Target, an FCD domain-containing protein from Micrococcaceae: MRRRLAIETYAAVQIDTQEETLTGLQSIVDQMRRAADVGVLQDVNELDLKFHELLVRSADSTHALQIWNNVQPRIRMQIYKLSARHSAIQDIPQEHQELVDAFRSNDKELIKERVKDHIIGSAQRLLSKENDSA

Starting binder, a 122-residue nanobody (VHH): QVQLQESGGGLVQAGGSLRLSCAAAGRTSGIYIVGWFRQAPGKEREFVGTMLLLLDRTYYADSVKGRFIISRDNAKNTVYLQMNSLKPEDTAVYYCAADGYNTRKGRSEDYWGQGTQVTVSS

A model of the two together, with the target as the first chain:
Amino acid sequence: MRRRLAIETYAAVQIDTQEETLTGLQSIVDQMRRAADVGVLQDVNELDLKFHELLVRSADSTHALQIWNNVQPRIRMQIYKLSARHSAIQDIPQEHQELVDAFRSNDKELIKERVKDHIIGSAQRLLSKENDSA
Amino acid sequence: QVQLQESGGGLVQAGGSLRLSCAAAGRTSGIYIVGWFRQAPGKEREFVGTMLLLLDRTYYADSVKGRFIISRDNAKNTVYLQMNSLKPEDTAVYYCAADGYNTRKGRSEDYWGQGTQVTVSS
Repeated sequence: MRRRLAIETYAAVQIDTQEETLTGLQSIVDQMRRAADVGVLQDVNELDLKFHELLVRSADSTHALQIWNNVQPRIRMQIYKLSARHSAIQDIPQEHQELVDAFRSNDKELIKERVKDHIIGSAQRLLSKENDSA
Repeated sequence: QVQLQESGGGLVQAGGSLRLSCAAAGRTSGIYIVGWFRQAPGKEREFVGTMLLLLDRTYYADSVKGRFIISRDNAKNTVYLQMNSLKPEDTAVYYCAADGYNTRKGRSEDYWGQGTQVTVSS
């Protein structure tokens, strides 16, 4: 979690200068939405991982990419665990749409907040709801 | 910006097969979803199938699942719909569609072909 947050935030605050990256991220969200429409959670999860990989790659940092490669197996497991806890499969592409919207805002403080909420805040809220309802 | 043209429609007997082609021209590098739709006379346009280009993953309407296969040839910028075990109820105008991100307008857009007639006789 901590290393993931660091490298994704580092990439996200620089993204406003990279229209090709922003276009690529939006195309992944649109494909997530289509997979969610047909109810194929496995494909939503694979696209989720590809979204965050593209974000990290956009930083053009060998060090950030090495960290990503080291932590990716754990990130994949976290994505699959959290996706099973959503009340609606469409929440997943919607959460990623909110990230892309924040990236396009060119507001670095909003970007930092939204990346943190996405990685840490959403996971905490989902796990708290499941504990309460169990 | 993107132009789509369907071909391969025609008259076929029930139980037969047909392959439709959807050729894309123009700025095709931004396309990320392609799909097939159909419209029978007096009915609304209905979804047939779609392909997510990033995953090379296909999804189909229940009415065609197991009979229709979407494939592509990237070298020709062409998507295909292989239609097997055709039934009279498959009679319709078939349209291809593509979704792509338009960097000049800053939004996603969908593009449609003009359609090709498929008629399945009993």

The site lay on a largely helical face of the target. Its polar side included Ser27, Asp30, Gln31 and Arg34, which the starting binder approached with all three complementarity-determining regions (CDRs). Alongside, CDR2 covered the target's nonpolar Ile28, Ala35, Val38, Val40 and Leu47, bordered by the charged Asp43, Glu46 and Lys50.

All structures and binding outcomes here were predicted by a computer model, and none was measured. Each trial altered the reference, meaning the best binder up to that point, and was compared with it. Residues were numbered sequentially along each chain, not by an antibody numbering scheme.

## Trial 1: positions 52 and 101

Changing leucine 52 to methionine in CDR2 and tyrosine 101 to leucine in CDR3 was expected to hurt binding severely. Leu52 had rested against the target's Gln31 and Arg34, while Tyr101 had touched its Thr23 and Gln26 and hydrogen-bonded to its Arg104. The variant could not be placed reliably on the target. Methionine is more flexible than leucine, and leucine lacks tyrosine's ring and hydroxyl, so either substitution could have been responsible.

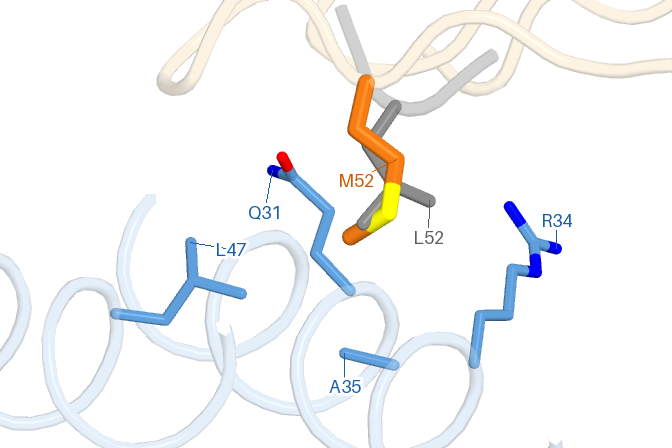
Leucine 52 to methionine, with the old side chain in gray, the new one in orange and the target's Gln31, Arg34, Ala35 and Leu47 in blue. Throughout, dashed lines are the polar contacts of just the one model drawn; the text follows the consensus of the predictions, so the two can differ.

## Trial 2: position 59

Substituting tyrosine 59 to lysine in CDR2 made the nanobody far less likely to bind, by the model. The tyrosine had covered the target's Ala35, Val38 and Val40 and formed a hydrogen bond with its Asp43. No dependable binding geometry emerged with lysine. Although it might have paired with Asp43, its charge was probably a poor match for this mostly nonpolar patch.

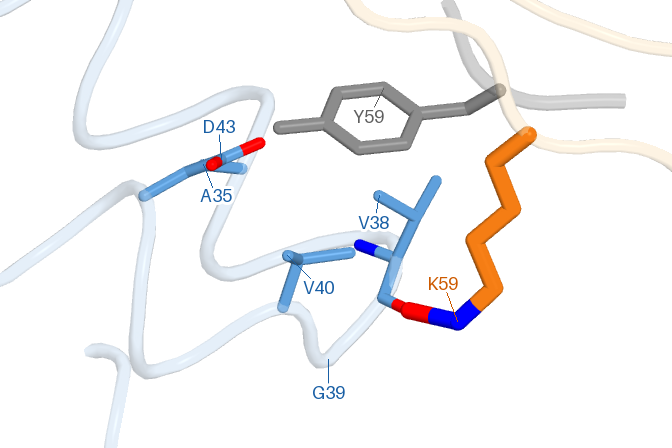
Tyrosine 59 to lysine, near the target's Ala35, Val38, Val40 and Asp43.

## Trial 3: positions 32 and 52

Tyrosine 32 to phenylalanine in CDR1, combined with leucine 52 to glycine, was expected to hurt greatly. Tyr32 had lain along the target's Ser27, Asp30 and Gln31, with a hydrogen bond to Asp30. Phenylalanine removed its hydroxyl, and glycine removed the whole side chain that had met the target's Gln31 and Arg34. The model found no convincing complex, and the two effects could not be separated.

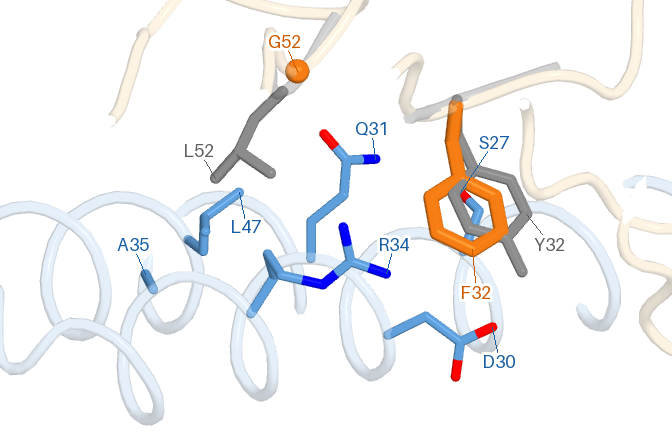
Tyrosine 32 to phenylalanine and leucine 52 to glycine, overlaid on the earlier design's pose beside the target's Ser27, Asp30, Gln31 and Arg34.

## Trial 4: positions 32 and 108

With tyrosine 32 to asparagine and serine 108 to glutamine in CDR3, binding was less likely, by the model. Asn32 touched and hydrogen-bonded to the target's Ser27 but no longer reached Asp30 or Gln31. Gln108 kept the serine's hydrogen bond to the target's Asp30 and also leaned against it. New contacts from the binder's Ile33 to Asp30 and its Thr103 to the target's Glu19 did not rescue the pair.

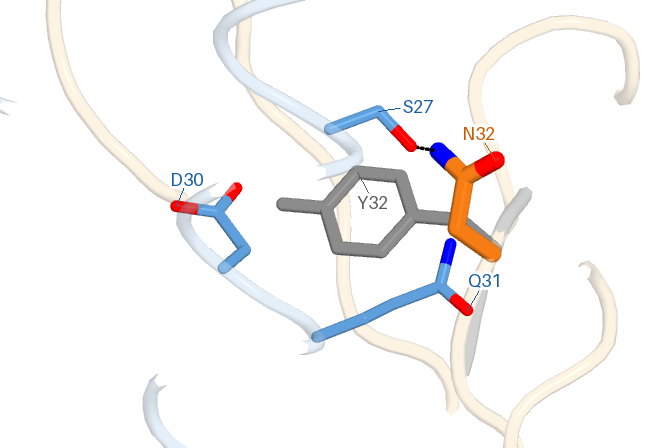
Tyrosine 32 to asparagine, with the target's Ser27, Asp30 and Gln31.

## Trial 5: position 50

The substitution of threonine 50 to asparagine in CDR2 was expected to hurt. Thr50 had hydrogen-bonded to the target's Arg34, whereas the variant's placement was uncertain. Asparagine can also form hydrogen bonds, which suggested that threonine's compact, branched shape mattered as well as its polarity.

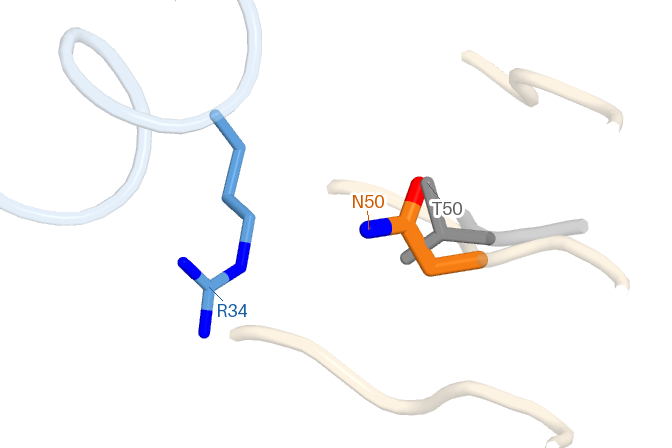
Threonine 50 to asparagine, beside the target's Arg34.

## Trial 6: positions 33 and 101

Isoleucine 33 to threonine in CDR1, together with tyrosine 101 to histidine, left the nanobody less likely to bind, by the model. Thr33 retained contact with the target's Gln31 but lost Arg34. His101 still met the target's Thr23 but gave up Gln26 and the hydrogen bond to Arg104. The binder shifted, and its Ser108 lost the hydrogen bond to the target's Asp30. Both side chains were smaller than those they replaced, and either may have loosened the fit.

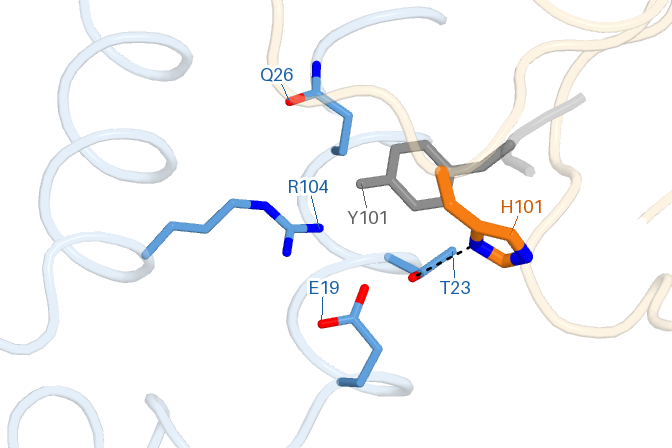
Tyrosine 101 to histidine, with the target's Glu19, Thr23, Gln26 and Arg104.

## Trial 7: position 59

Changing tyrosine 59 to isoleucine was expected to help. Ile59 stayed against the target's Val38 and Val40, giving up Ala35 and the hydrogen bond to Asp43. The binder's Val34, framework Phe47 and Leu52 gained contacts with the target's Arg34, Val38 and Asp43, respectively, while its Tyr32 disengaged. Taken with the lysine result, this suggested that a compact hydrophobic side chain suited the two valines and that the hydrogen bond was dispensable. Ile59 was carried forward in the new reference.

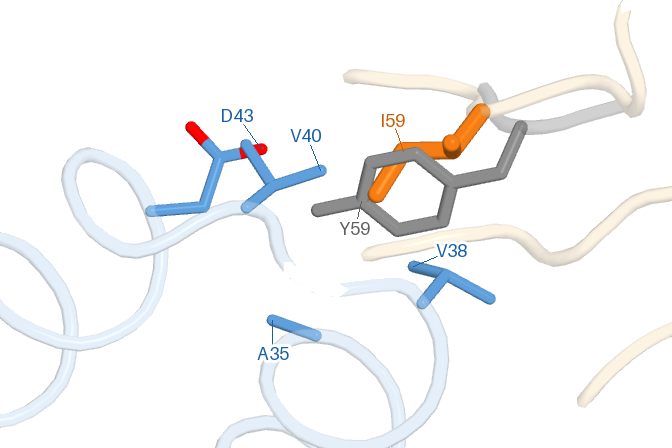
Tyrosine 59 to isoleucine, with the target's Ala35, Val38, Val40 and Asp43.

## Trial 8: positions 32 and 110

Tyrosine 32 to threonine and aspartate 110 to glutamate in CDR3 together made binding much less likely, by the model. In the reference, Tyr32 had no persistent target contact, and Asp110 formed a salt bridge with the target's Arg34. The variant had no well-defined position on the target. The longer glutamate may have misplaced the charge, or threonine may have reshaped CDR1.

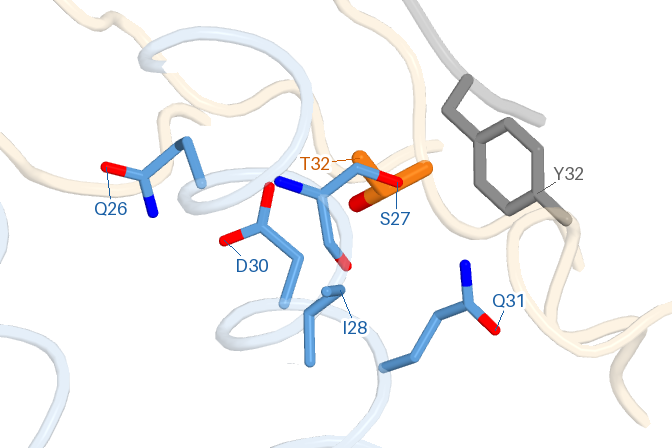
Tyrosine 32 to threonine, overlaid on the earlier design's pose near the target's Gln26, Ser27, Ile28, Asp30 and Gln31.

## Trial 9: position 55

The model expected leucine 55 to tyrosine in CDR2 to hurt badly. Leu55 had nestled among the target's Asp43, Glu46, Leu47 and Lys50, where it could meet both Leu47 and the carbon stems of the charged residues. With tyrosine, the complex could not be modelled with confidence. The larger, rigid ring probably did not fit this space.

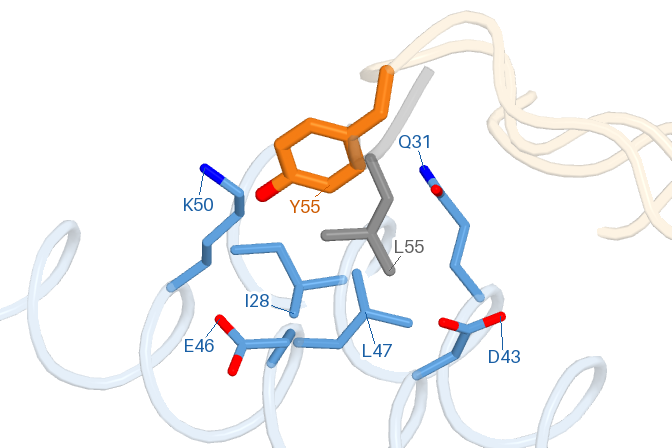
Leucine 55 to tyrosine, overlaid on the earlier design's pose among the target's Ile28, Gln31, Asp43, Glu46, Leu47 and Lys50.

## Trial 10: positions 30 and 99

With glycine 30 to leucine in CDR1 and aspartate 99 to lysine in CDR3, the nanobody was more likely to bind, by the model. Binder position 30 made no lasting target contact before or after. Asp99 had formed a salt bridge with the target's Arg34 but also sat against the like-charged Asp30; Lys99 kept the Asp30 contact and lost the bridge.

The binder's Tyr32 regained the target's Ser27 and Asp30, including its hydrogen bond, while the binder's Val34, Leu52 and Leu54 lost contact with Arg34, Asp43 and Gln31, respectively. Relief of charge repulsion was a plausible explanation, but an effect of Leu30 on the loop could not be excluded. Both substitutions entered the reference.

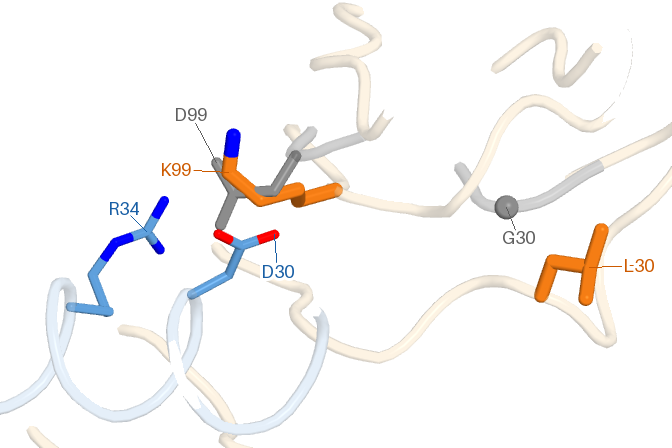
Aspartate 99 to lysine and glycine 30 to leucine, with the target's Asp30 and Arg34.

## Trial 11: position 32

Substituting tyrosine 32 to proline was expected to hurt by a wide margin. Pro32 touched only the target's Ser27, losing Gln31 and the contact and hydrogen bond with Asp30. The binder also lost the hydrogen bond from Thr50 to the target's Arg34. Its Tyr101 traded contact with the target's Thr23 for Arg104, and its Leu52 regained Asp43. In this sequence context, proline apparently gave up the tyrosine's interactions without an adequate replacement.

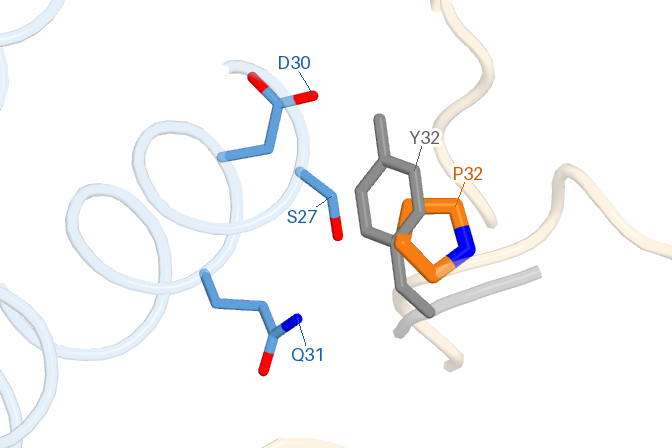
Tyrosine 32 to proline, with the target's Ser27, Asp30 and Gln31.

## Trial 12: positions 32 and 33

Tyrosine 32 to proline, paired with isoleucine 33 to asparagine, was expected to help. Pro32 kept only the tyrosine's contact with the target's Gln31. Asn33 left the target's Asp30, remained against Gln31 and Arg34, and added a backbone hydrogen bond to Arg34. The binder's framework Phe37 reached Arg34, and its Leu52 gained the target's Ala35 and Asp43. The binder's Thr50 and Ser108 lost their hydrogen bonds to Arg34 and Asp30, and its Tyr101 left the target's Thr23.

This variant differed from that of trial 11 only by Asn33, which therefore turned a large predicted loss into a gain, perhaps by letting the proline-containing loop settle differently around Arg34. Asn33 was not tested without Pro32. The pair was carried forward.

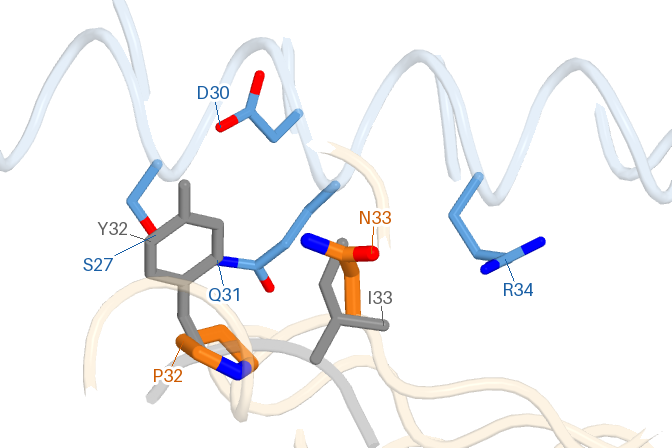
Isoleucine 33 to asparagine and tyrosine 32 to proline, with the target's Ser27, Asp30, Gln31 and Arg34.

## Trial 13: position 98

Alanine 98 to arginine in CDR3 made the nanobody far less likely to bind, by the model. Both side chains only grazed the target's Arg34. The binder's Asp110 gained a salt bridge with Arg34, but its Asn33 no longer nestled against that residue, its Leu52 left the target's Ala35, and its Gly100 lost a backbone hydrogen bond to the target's Arg33. A bulky positive residue so near Arg34 probably disturbed the surrounding fit.

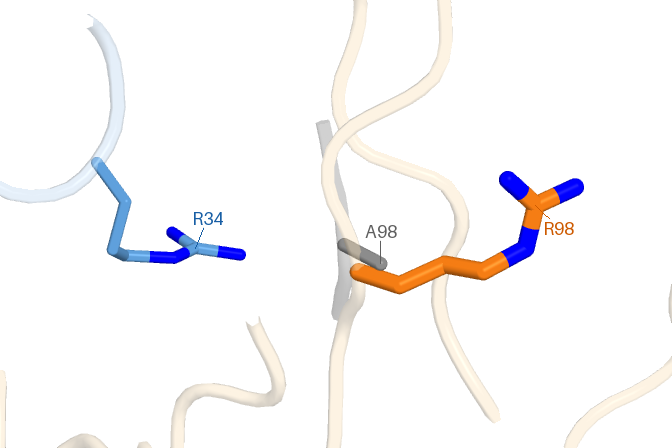
Alanine 98 to arginine, beside the target's Arg34.

## Trial 14: positions 33 and 108

The combination of asparagine 33 to serine and serine 108 to aspartate was expected to hurt. Ser33 kept the Gln31 contact and the backbone hydrogen bond to the target's Arg34, but otherwise lay against Asp30 instead of Arg34. Asp108 added a salt bridge to the serine's existing contact with the target's Arg33, and the binder's Leu52 lost the target's Ala35. A looser fit around Arg34 may have outweighed the new charge pair, although neither substitution was tested alone.

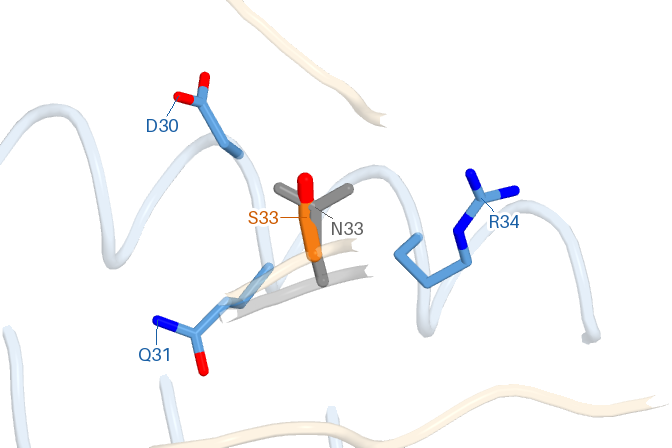
Asparagine 33 to serine, with the target's Asp30, Gln31 and Arg34.

## Trial 15: position 101

After tyrosine 101 to phenylalanine, binding was much less likely, by the model. The binder's Tyr101 had touched the target's Gln26 and Gln97 and hydrogen-bonded to its Asp101. Phe101 lay against Gln26 and Arg104 with no such bond. The binder's Pro32 lost the target's Gln31, and its Asn33 lost Arg34 altogether, while its Arg57 and Ser108 gained interactions with Asp43 and Gln26. Because only a hydroxyl was removed, that group appeared to help hold the whole arrangement in place.

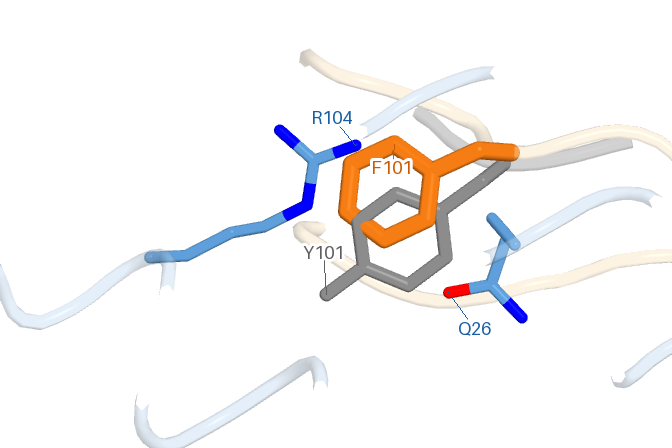
Tyrosine 101 to phenylalanine, with the old binder overlaid on the new pose near the target's Gln26 and Arg104.

## Trial 16: position 35

Changing glycine 35 to isoleucine at the end of CDR1 was expected to hurt heavily. Gly35 had been in marginal contact with the target's Arg34, and the variant yielded no trustworthy complex. The branched side chain probably occupied room needed by the arginine or by neighboring binder residues.

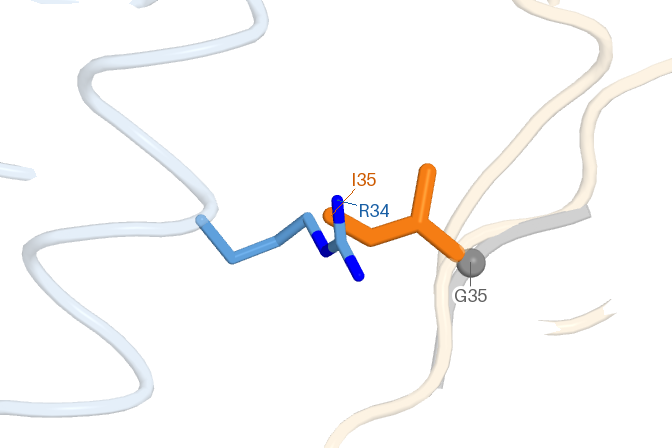
Glycine 35 to isoleucine, overlaid on the earlier design's pose beside the target's Arg34.

## Final design and target preferences

The best design overall was that of trial 12: QVQLQESGGGLVQAGGSLRLSCAAAGRTSLIPNVGWFRQAPGKEREFVGTMLLLLDRTIYADSVKGRFIISRDNAKNTVYLQMNSLKPEDTAVYYCAAKGYNTRKGRSEDYWGQGTQVTVSS

It differed from the start by Leu30, Pro32, Asn33, Ile59 and Lys99. By the model, it was far more likely to bind than the starting nanobody, and its interface was predicted with confidence.

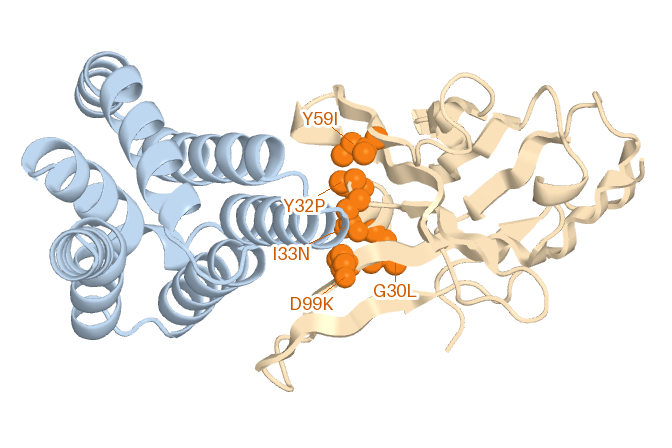
The whole final complex, with the target in pale blue, the binder in pale orange and side chains that differ from the start as orange spheres.

The predictions favored a close fit around the target's Gln31 and Arg34. The binder's Asn33, Phe37, Thr50, Leu52 and Lys99 surrounded Arg34, which also hydrogen-bonded to the backbone of Asn33 and Ala97, while the backbone of Leu53 and Leu54 engaged Gln31. Small residues were favored at binder positions 35 and 98, threonine over asparagine at 50, and proline at 32 only alongside Asn33.

On the nonpolar side, the predictions favored aliphatic side chains: the binder's Leu55 against the target's Leu47 and its Ile59 against Val40. The binder's Leu54, Phe47 and Arg57, none of them varied, completed this region, the last through a salt bridge with the target's Asp43. In CDR3, a hydroxyl-bearing tyrosine was favored at 101, hydrogen-bonded to the target's Asp101. The binder's Lys99 and Asp110 paired with the target's Asp37 and Arg33, respectively, although each also lay near like charge and neither was tested alone.

The predictions argued against bulk at binder positions 35 and 98 near the target's Arg34, tyrosine at 55, lysine at 59 and loss of the hydroxyl at 101. They also gave no support to adding a salt bridge at the cost of the fit around Arg34.